# Tuning an antibody Fv against a Frondihabitans immunity protein

The binder, an antibody Fv, covered a mostly helical surface and an adjoining strand on immunity protein 8 of a polymorphic toxin system from an unclassified Frondihabitans. All structures and binding effects described here came from computational prediction, not from experiment.

Target sequence: MTSQWTVQRFFDEIVPSAVLPAIATLLTPSERASVRIRIVDWEGADVSGETPIGENELMLEVTVLGEACGQYLFAPESVEEFERRFYNGLQDFISESTFGWGQLRGPVLPLSLDES

Starting Fv: VH: EVKLHQSGAELVNPGASVKISCKAPGYPDTINYIEWVKQRPGHGLEWIGEINLKYGETNYNEKFKDKATFTADTSSNTAYMQLSSLTSDDSAVYYCAKGNFTYWGQGTTVTVSS VL: DIELTQSPSSMYASLGERVTITCKASQDIGNDLNWFQQKPGKSPKTLIYHASLLKDGVPSRFSGSGSGQDYSLIISSLEFEDMGIYYCLQTYSFPLTFGGGTKLELK

Computed backbone of the complex, before any changes:
Amino acid sequence: MTSQWTVQRFFDEIVPSAVLPAIATLLTPSERASVRIRIVDWEGADVSGETPIGENELMLEVTVLGEACGQYLFAPESVEEFERRFYNGLQDFISESTFGWGQLRGPVLPLSLDES
Amino acid sequence: EVKLHQSGAELVNPGASVKISCKAPGYPDTINYIEWVKQRPGHGLEWIGEINLKYGETNYNEKFKDKATFTADTSSNTAYMQLSSLTSDDSAVYYCAKGNFTYWGQGTTVTVSS
Amino acid sequence: DIELTQSPSSMYASLGERVTITCKASQDIGNDLNWFQQKPGKSPKTLIYHASLLKDGVPSRFSGSGSGQDYSLIISSLEFEDMGIYYCLQTYSFPLTFGGGTKLELK
């Protein structure tokens, strides 16, 4: 993602291509139905769709069954790098959550693109 | 307090198609699936499948893959289910639901004439 | 597909009785189980989600318990309006599947 990416573009393009597939792989249909996704600033407030990602300290907040985890949004970062980081972060979050405690769900992704 | 509104009852001929709508009040959240359920007298409840209202992603029960087609209109928060090549076995009440089935539509009765 | 077996298929009970309805899954479903009530001519109404969580607005006489493959819906003291058909649903994996239902009638 570059400084040309906005919050609205992230929701339009990255959520369906990277976030939804990870959720479908790592969460059950029941858990997935509870998911809420927000992009928040450093104070935890929602931001406008026009907000540039690369010029702000923004966090993707994901809530599952009332428990939340956060992923910082970096720029520059490729969509593929974000996808792996998000997948791994969600996988770790589930293992520490009350609903998924101690579980390693889903396949283990390569640590970097150089390993593919 | 959240109410799903479905389109009205349908009386149709064998071999025809029908399209059922399900309007969900707008939520700003991005991960909202509309579930479709069939109920025939004496057959209980069957899950047909689901559609993501915003992104259009679908998951079908394999039993209904050739019977049902889901679409969505994000601007109106409306999901659609089209049932094709109707037979008497398709006569049923069809429900939509959302939020892990915590909210249900009122049901749409489809009657396929004999 | 995950099969849900409800027991009993039908029952009679008196006002004020404790009622227990069971749902057995063909595999561990990780508490991804919902309970519904359906009255004649009405849409299903959700009572319990995630095996034991009471939906807002549902009377506290309803509760859910269980884990793994074995789940129960409990009505602590039956009231007249509790008559109807009760269904379980697993939301652990696709395809989502319902139990066969339990018809609850007043004795």
């Amino acid at each position: 993602m570059t400084s040309q990416w906005t919050v609205q573009r992230f929701f339009d393009e990255i959520v369906p291509s990277a976030v939804l597939p990870a959720i479908a792989t790592l969460l059950t249909p029941s858990e997935r139905a509870s998911v809420r996704i927000r992009i928040v600033d450093w104070e935890g407030a929602d931001v406008s769709g026009e907000t540039p990602i690369g010029e702000n300290e923004l966090m993707l907040e994901v809530t599952v069954l009332g428990e939340a985890c956060g992923q910082y949004l970096f720029a520059p970062e490729s969509v593929e790098e974000f996808e792996r980081r998000f997948y791994n972060g969600l996988q770790d979050f589930i293992s520490e959550s009350t609903f998924g405690w101690g579980q390693l769900r889903g396949p283990v992704l390569p640590l970097s693109l150089d390993e593919s | 307090e959240v109410k799903l509104h479905q389109s009205g009852a349908e009386l149709v001929n064998p071999g025809a198609s029908v399209k059922i709508s399900c309007k969900a009040p707008g939520y700003p959240d991005t991960i909202n699936y509309i579930e479709w359920v069939k109920q025939r007298p004496g057959h209980g409840l069957e899950w047909i499948g689901e559609i993501n209202l915003k992104y259009g992603e679908t998951n079908y029960n394999e039993k209904f893959k050739d019977k049902a087609t889901f679409t969505a209109d994000t601007s109106s928060n409306t999901a659609y289910m089209q049932l094709s090549s109707l037979t008497s076995d398709d006569s049923a009440v069809y429900y939509c639901a959302k939020g892990n089935f915590t909210y249900w539509g009122q049901g749409t009765t489809v009657t396929v004439s004999s | 597909d995950i099969e849900l077996t409800q027991s009993p298929s039908s029952m009679y009970a008196s006002l004020g009785e404790r009622v227990t309805i069971t749902c057995k899954a063909s595999q561990d479903i990780g508490n991804d189980l919902n309970w519904f009530q359906q009255k004649p001519g009405k849409s299903p109404k959700t009572l319990i989600y995630h095996a034991s969580l009471l939906k807002d607005g549902v009377p506290s006489r309803f509760s859910g318990s269980g884990s793994g493959q074995d789940y129960s819906l409990i009505i602590s003291s039956l009231e007249f309006e509790d008559m109807g058909i009760y269904y379980c649903l697993q939301t652990y994996s696709f395809p989502l599947t319902f139990g066969g239902g339990t018809k609850l009638e007043l004795k």

Numbering is sequential along each chain, and residues without a heavy-chain or light-chain label belong to the target. At the start, the heavy chain covered hydrophobic Phe11, Val15, Pro16, Leu20, Val35 and Ile37 and formed salt bridges with Arg32 and Arg36. The light chain met Thr28, Pro29 and Ser30. Each variant was built from and compared with the best design so far, called the working design.

## 1. Heavy-chain I31Y and light-chain S93T

Following these substitutions, predicted binding was reduced. In CDR-H1, tyrosine lay against Leu20, Val35 and Ile37 as isoleucine had, but heavy-chain Tyr55 lost its packing against Phe11. Light-chain position 93 only grazed Pro29 either way. The larger ring may have fitted poorly, although its effect was not isolated.

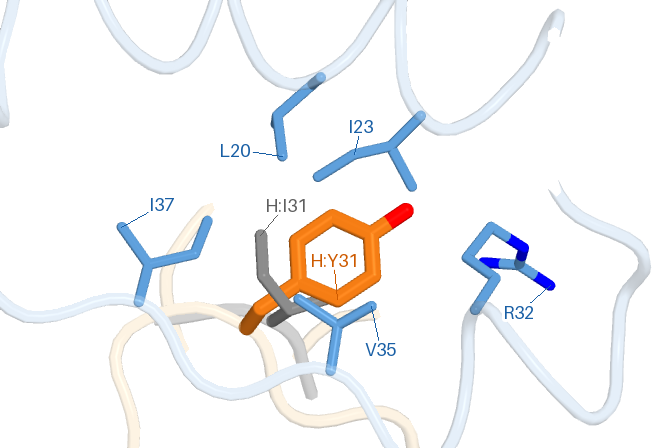
Heavy-chain I31Y, with the old side chain gray, the new one orange, and target residues including Leu20, Val35 and Ile37 blue. In every panel, a dashed line is a polar contact in that particular model; the text goes by what most predictions agree on, which may be fewer bonds.

## 2. Heavy-chain G99D

With G99D, predicted affinity stayed about level with the working design. The CDR-H3 glycine had made no consistent target contact, and aspartate only brushed Ala33 and Arg36, forming no salt bridge. The starting sequence was retained.

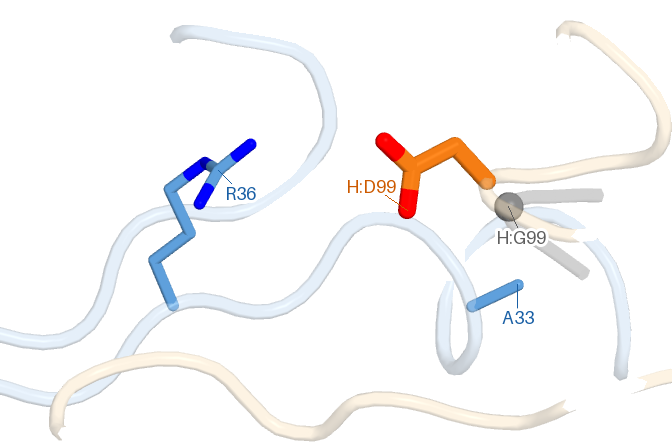
Heavy-chain G99D beside target Ala33 and Arg36.

## 3. Heavy-chain T102K and light-chain T91S

This pair improved predicted affinity and was carried forward. In CDR-L3, serine kept threonine's backbone-to-backbone hydrogen bond and packing with Ser30, gave up a further hydrogen bond to it, and gained contact with Pro29. The smaller side chain may have sat more comfortably there. Heavy-chain position 102 stayed off the target, but an indirect contribution could not be excluded.

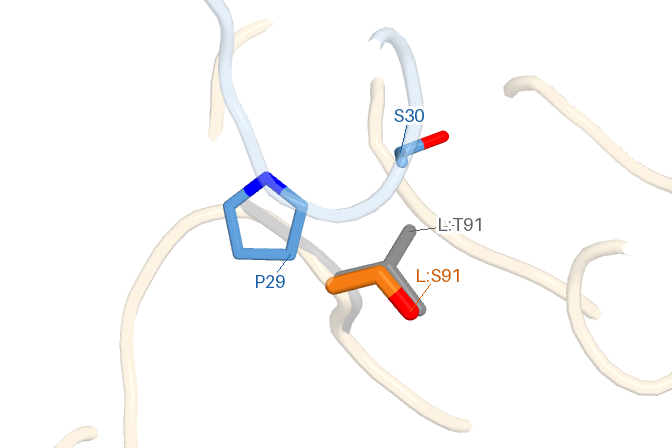
Light-chain T91S beside target Pro29 and Ser30.

## 4. Heavy-chain I31W and light-chain S91T

Given these substitutions, the binder was expected to bind far worse. Tryptophan kept isoleucine's contacts and also reached Val15 and Ile23, while the restored threonine regained its hydrogen bond to Ser30 and lost Pro29. Broader contact did not mean better fit: the bulky ring, the reversal of the serine substitution, or both could have been responsible.

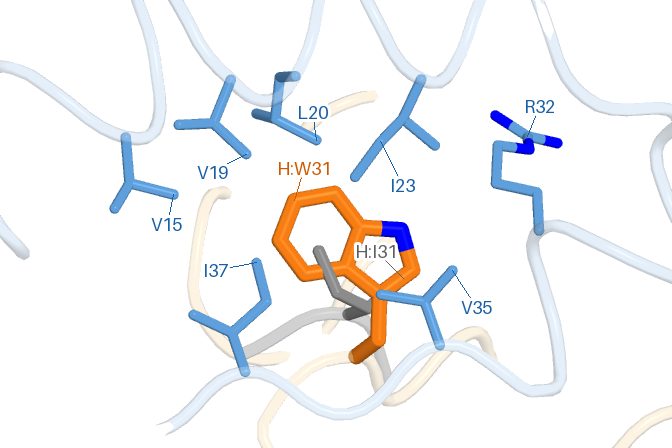
Heavy-chain I31W among target Val15, Leu20, Ile23, Val35 and Ile37.

## 5. Heavy-chain G99D

Following G99D on the updated working design, the modelled complex was more stable, and the substitution was kept. Aspartate only skimmed Ala33, where glycine had made no lasting contact. Elsewhere, heavy-chain Asn100 settled against Ser30 and light-chain His50 against Leu65. Since G99D had been neutral earlier, its benefit was probably indirect and dependent on the surrounding sequence.

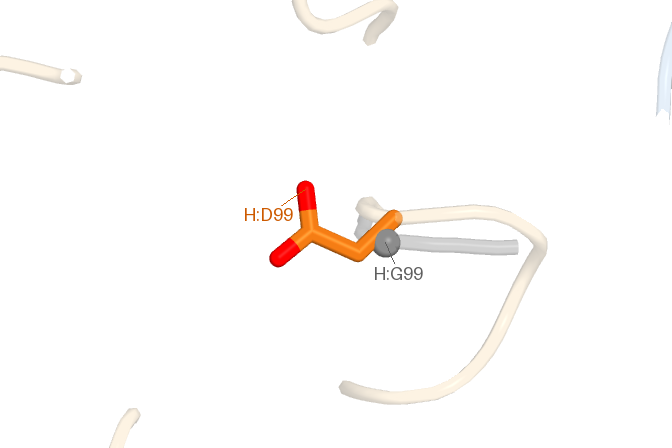
Heavy-chain G99D, with no target residue near enough to be drawn.

## 6. Light-chain H50F and S91Q

The binder with this pair roughly matched the working design in predicted affinity and was not adopted. In CDR-L2, phenylalanine took over histidine's contact with Leu65. Glutamine preserved the backbone hydrogen bond to Ser30 but lost Pro29. Heavy-chain Asp99 gained a salt bridge with Arg36, while heavy-chain Asn100 left Ala33, so gains and losses may have cancelled.

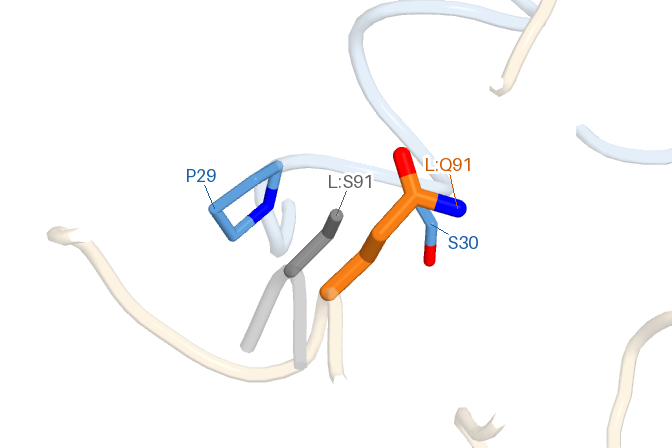
Light-chain S91Q near target Pro29 and Ser30.

## 7. Heavy-chain I31M and light-chain N31K

Following these substitutions, predicted binding was enhanced, and both joined the working design. The isoleucine had by now been resting only against Ile37, whereas methionine lay against Leu20 and Val35. Its flexible, unbranched side chain plausibly suited this hydrophobic patch. Light-chain position 31, in CDR-L1, had no persistent target contact before or after, but neither substitution was tested alone.

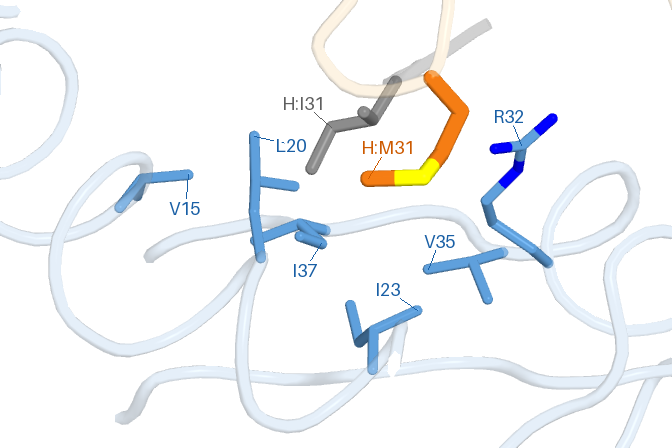
Heavy-chain I31M among target Leu20, Ile23, Val35 and Ile37.

## 8. Heavy-chain E35R and light-chain S91Q

With this pair, predicted affinity was greatly diminished. Heavy-chain Glu35 had formed a salt bridge with Arg32, and arginine put a positive charge beside it instead. Glutamine kept the backbone bond to Ser30, added contact with Pro29 and had been tolerated in variant 6, so charge repulsion was the likelier cause.

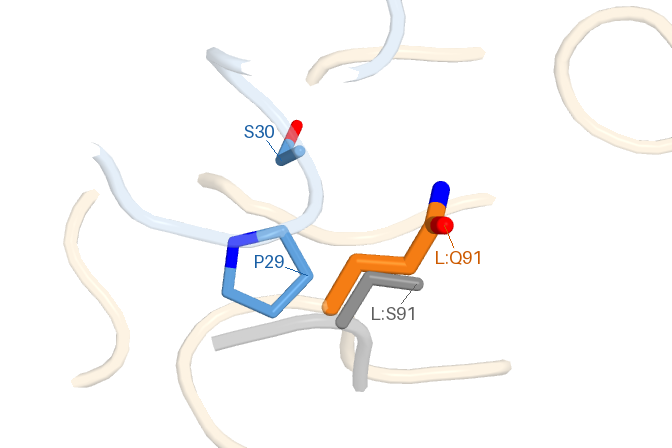
Light-chain S91Q alongside target Pro29 and Ser30.

## 9. Heavy-chain Y55E and N100A

These substitutions brought a steep decline in predicted affinity. In CDR-H2, heavy-chain Tyr55 had hydrogen-bonded to the Phe11 backbone and covered Val15, Pro16 and Leu20, while heavy-chain Asn100 had touched Ala33. The variant could not be placed reliably, leaving its contacts unknown. Charged glutamate would presumably be a poor replacement for a ring on a nonpolar surface.

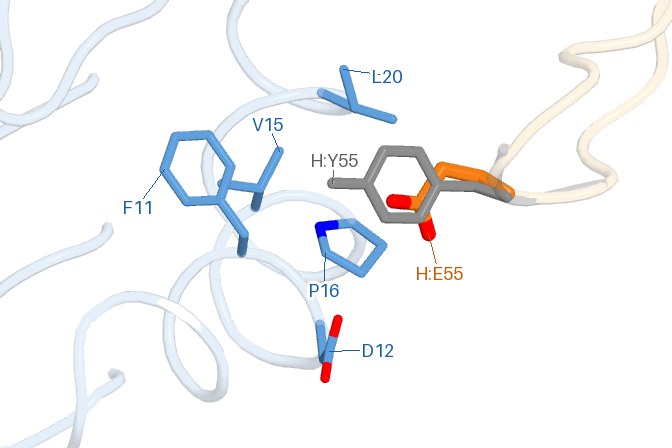
Heavy-chain Y55E, overlaid on the earlier design's pose, with target Phe11, Val15, Pro16 and Leu20.

## 10. Heavy-chain Y55D and N59L

Given this pair, the binder was expected to bind less well. Aspartate retained only tyrosine's contact with Leu20, losing Val15, Pro16 and the hydrogen bond to Phe11. Leucine, also in CDR-H2, gave up merely a glancing contact with Arg32. Loss of the tyrosine therefore seemed the more probable explanation.

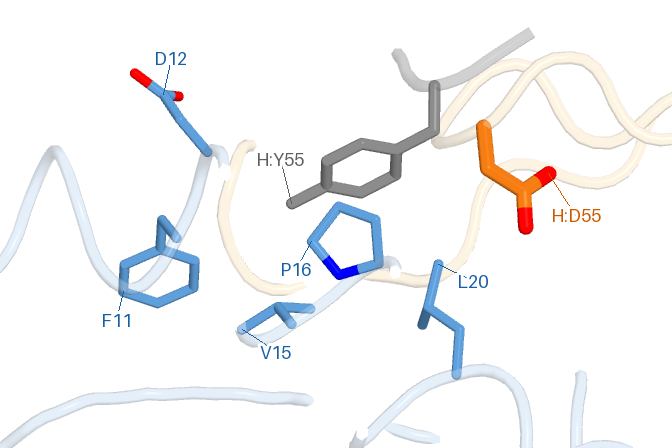
Heavy-chain Y55D facing target Phe11, Val15, Pro16 and Leu20.

## 11. Heavy-chain E50A and light-chain S91R

Following these substitutions, the complex was predicted to be far less stable, and no dependable binding geometry emerged. Alanine removed the CDR-H2 carboxylate that had paired with Arg32, while arginine introduced bulk and positive charge where serine had fitted against Ser30. Either could have disrupted the interface.

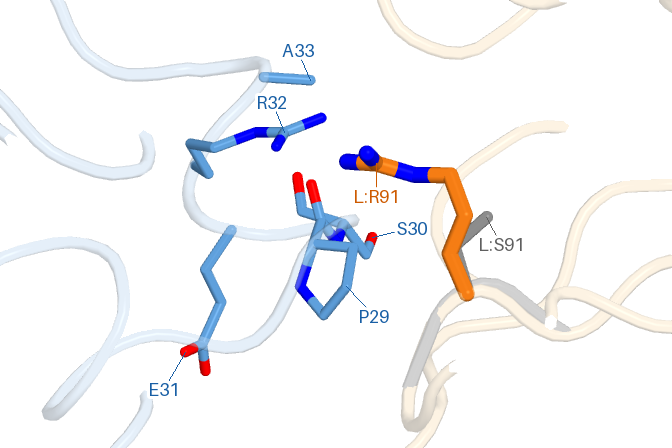
Light-chain S91R, overlaid on the earlier design's pose, with target Pro29 through Ala33.

## 12. Heavy-chain M31S and Y55E

The binder with this pair fell far short of the working design in predicted binding. Its position on the target was uncertain, so new contacts could not be assigned. Methionine and tyrosine had both covered Leu20 and nearby residues, and polar replacements probably left that hydrophobic patch without a suitable partner.

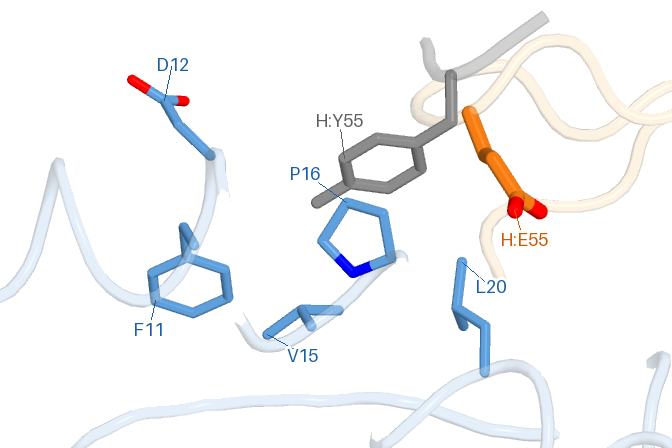
Heavy-chain Y55E with target Phe11, Asp12, Val15, Pro16 and Leu20.

## 13. Heavy-chain Y33Q and light-chain Y92L

Following these substitutions, predicted binding was sharply reduced. Heavy-chain Tyr33, in CDR-H1, had lain against Arg32, and light-chain Tyr92, in CDR-L3, against Thr28. Their broad rings may have supplied packing that the replacements could not, but the modelled arrangement was too uncertain to show this.

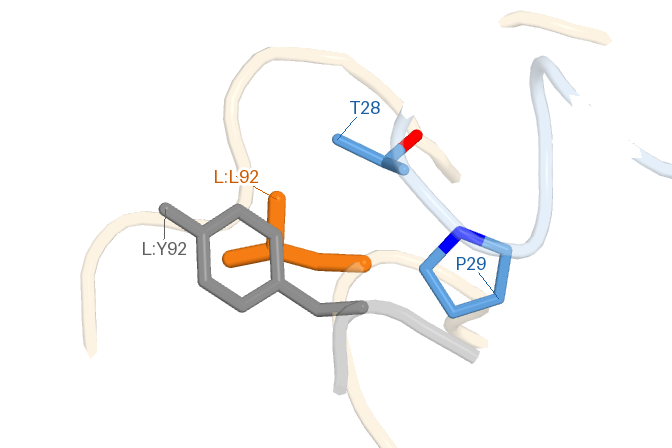
Light-chain Y92L with target Thr28 and Pro29.

## 14. Heavy-chain Y33R and Y55F

With this pair, predicted affinity dropped far below that of the working design, and the binder had no trustworthy placement. Arginine at heavy-chain position 33 may have repelled Arg32, against which tyrosine had rested. Phenylalanine preserved the ring at heavy-chain position 55 but lacked the hydroxyl for bonding to Phe11. The two costs could not be separated.

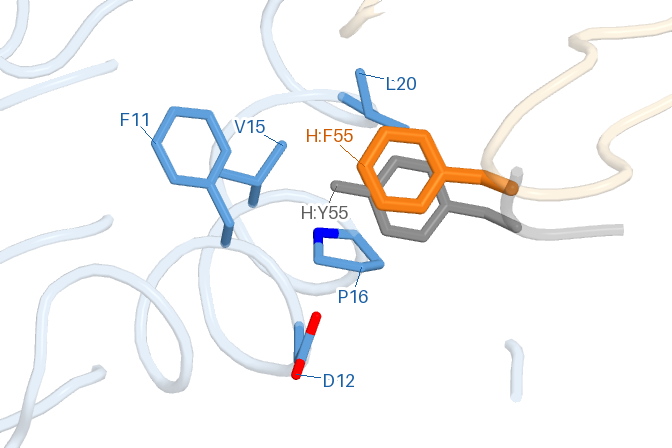
Heavy-chain Y55F with target Phe11, Val15, Pro16 and Leu20.

## 15. Light-chain S91T and Y92G

These substitutions produced a decline in predicted affinity. Threonine added a hydrogen bond to Ser30, but glycine only grazed Thr28 and Pro29, where tyrosine had packed against Thr28. Lost packing and a more flexible loop were plausible causes, and the threonine may also have contributed.

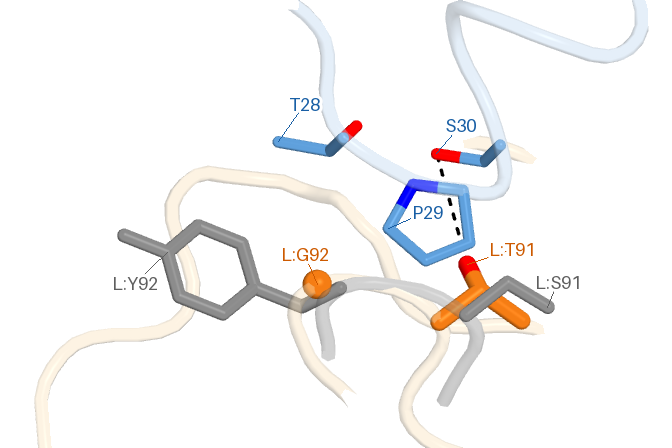
Light-chain S91T and Y92G beside target Thr28, Pro29 and Ser30.

## 16. Heavy-chain Y55L

Given Y55L alone, the binder was expected to bind worse. Leucine still met Pro16 and Leu20 but lost Val15 and the hydrogen bond to the Phe11 backbone. This isolated substitution suggested that hydrophobicity was not enough, and that tyrosine's reach and hydrogen bonding mattered too.

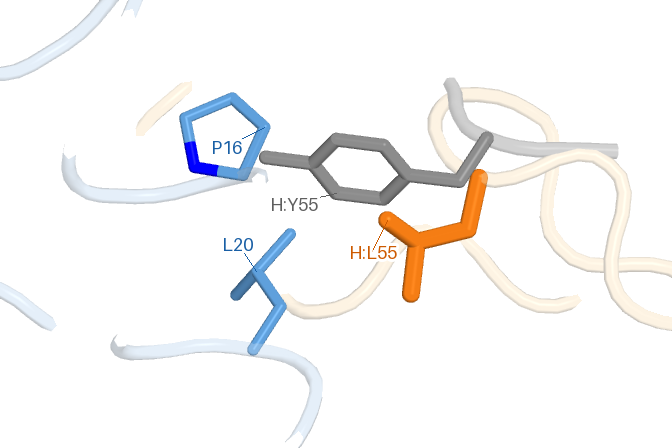
Heavy-chain Y55L near target Pro16 and Leu20, with the old binder overlaid on the new pose.

## 17. Light-chain D32S

Following D32S, the modelled complex was less stable. The CDR-L1 aspartate had packed against and hydrogen-bonded to Thr28 and Ser30, despite lying near negatively charged Glu31. Serine kept only the hydrogen bond to Thr28. The lost contacts apparently outweighed any relief from charge repulsion.

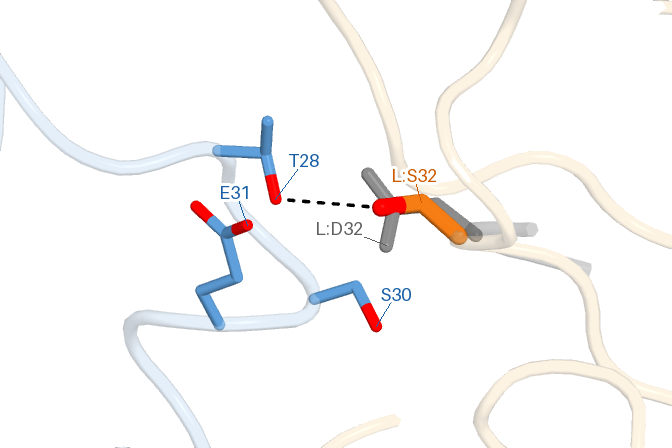
Light-chain D32S beside target Thr28, Ser30 and Glu31.

## 18. Heavy-chain Y33D and light-chain L96A

The binder with this pair underperformed the working design in predicted binding. Aspartate replaced tyrosine's packing against Arg32 with a salt bridge, but heavy-chain Glu35 and Glu50 lost theirs, suggesting that the acids competed for the same arginine. In CDR-L3, alanine also lost leucine's contact with Pro29, another possible cost.

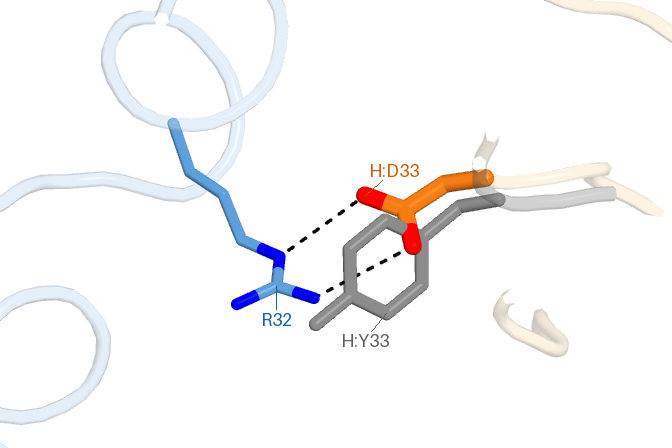
Heavy-chain Y33D beside target Arg32.

## The resulting design and what the target wants

The best design overall was variant 7, which carried heavy-chain I31M, G99D and T102K with light-chain N31K and T91S. It was predicted to bind far better than the starting Fv, and its interface was modelled with confidence.

Final Fv: VH: EVKLHQSGAELVNPGASVKISCKAPGYPDTMNYIEWVKQRPGHGLEWIGEINLKYGETNYNEKFKDKATFTADTSSNTAYMQLSSLTSDDSAVYYCAKDNFKYWGQGTTVTVSS VL: DIELTQSPSSMYASLGERVTITCKASQDIGKDLNWFQQKPGKSPKTLIYHASLLKDGVPSRFSGSGSGQDYSLIISSLEFEDMGIYYCLQSYSFPLTFGGGTKLELK

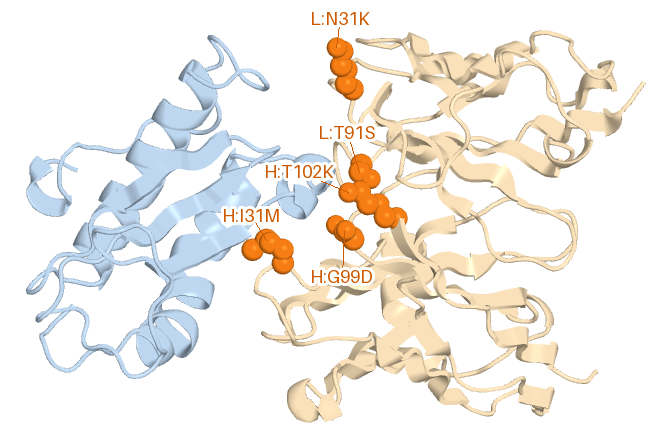
The whole final complex, with the target pale blue, the binder pale orange, and side chains that differ from the start as orange spheres.

On the hydrophobic patch around Leu20, the predictions favored flexible methionine at heavy-chain position 31 and tyrosine at heavy-chain position 55, which combined packing with a hydrogen bond to Phe11. Around Arg32, they favored acidic heavy-chain Glu35 and Glu50 beside aromatic heavy-chain Tyr33.

Along Thr28 to Ser30, they favored hydrogen-bonding light-chain Asp32 and small light-chain Ser91, with packing from light-chain Tyr92, Phe94 and Leu96, although the phenylalanine was never varied. Heavy-chain Asp99 and Lys102 and light-chain Lys31 accompanied predicted gains without firm target contacts of their own in the final complex.

The predictions argued against replacing heavy-chain Tyr55 or light-chain Asp32, each supported by a single substitution. Less directly, paired substitutions argued against large rings or a small polar residue at heavy-chain position 31, positive charge or a competing acid near Arg32, and trimming the side chains that covered Thr28 and Pro29.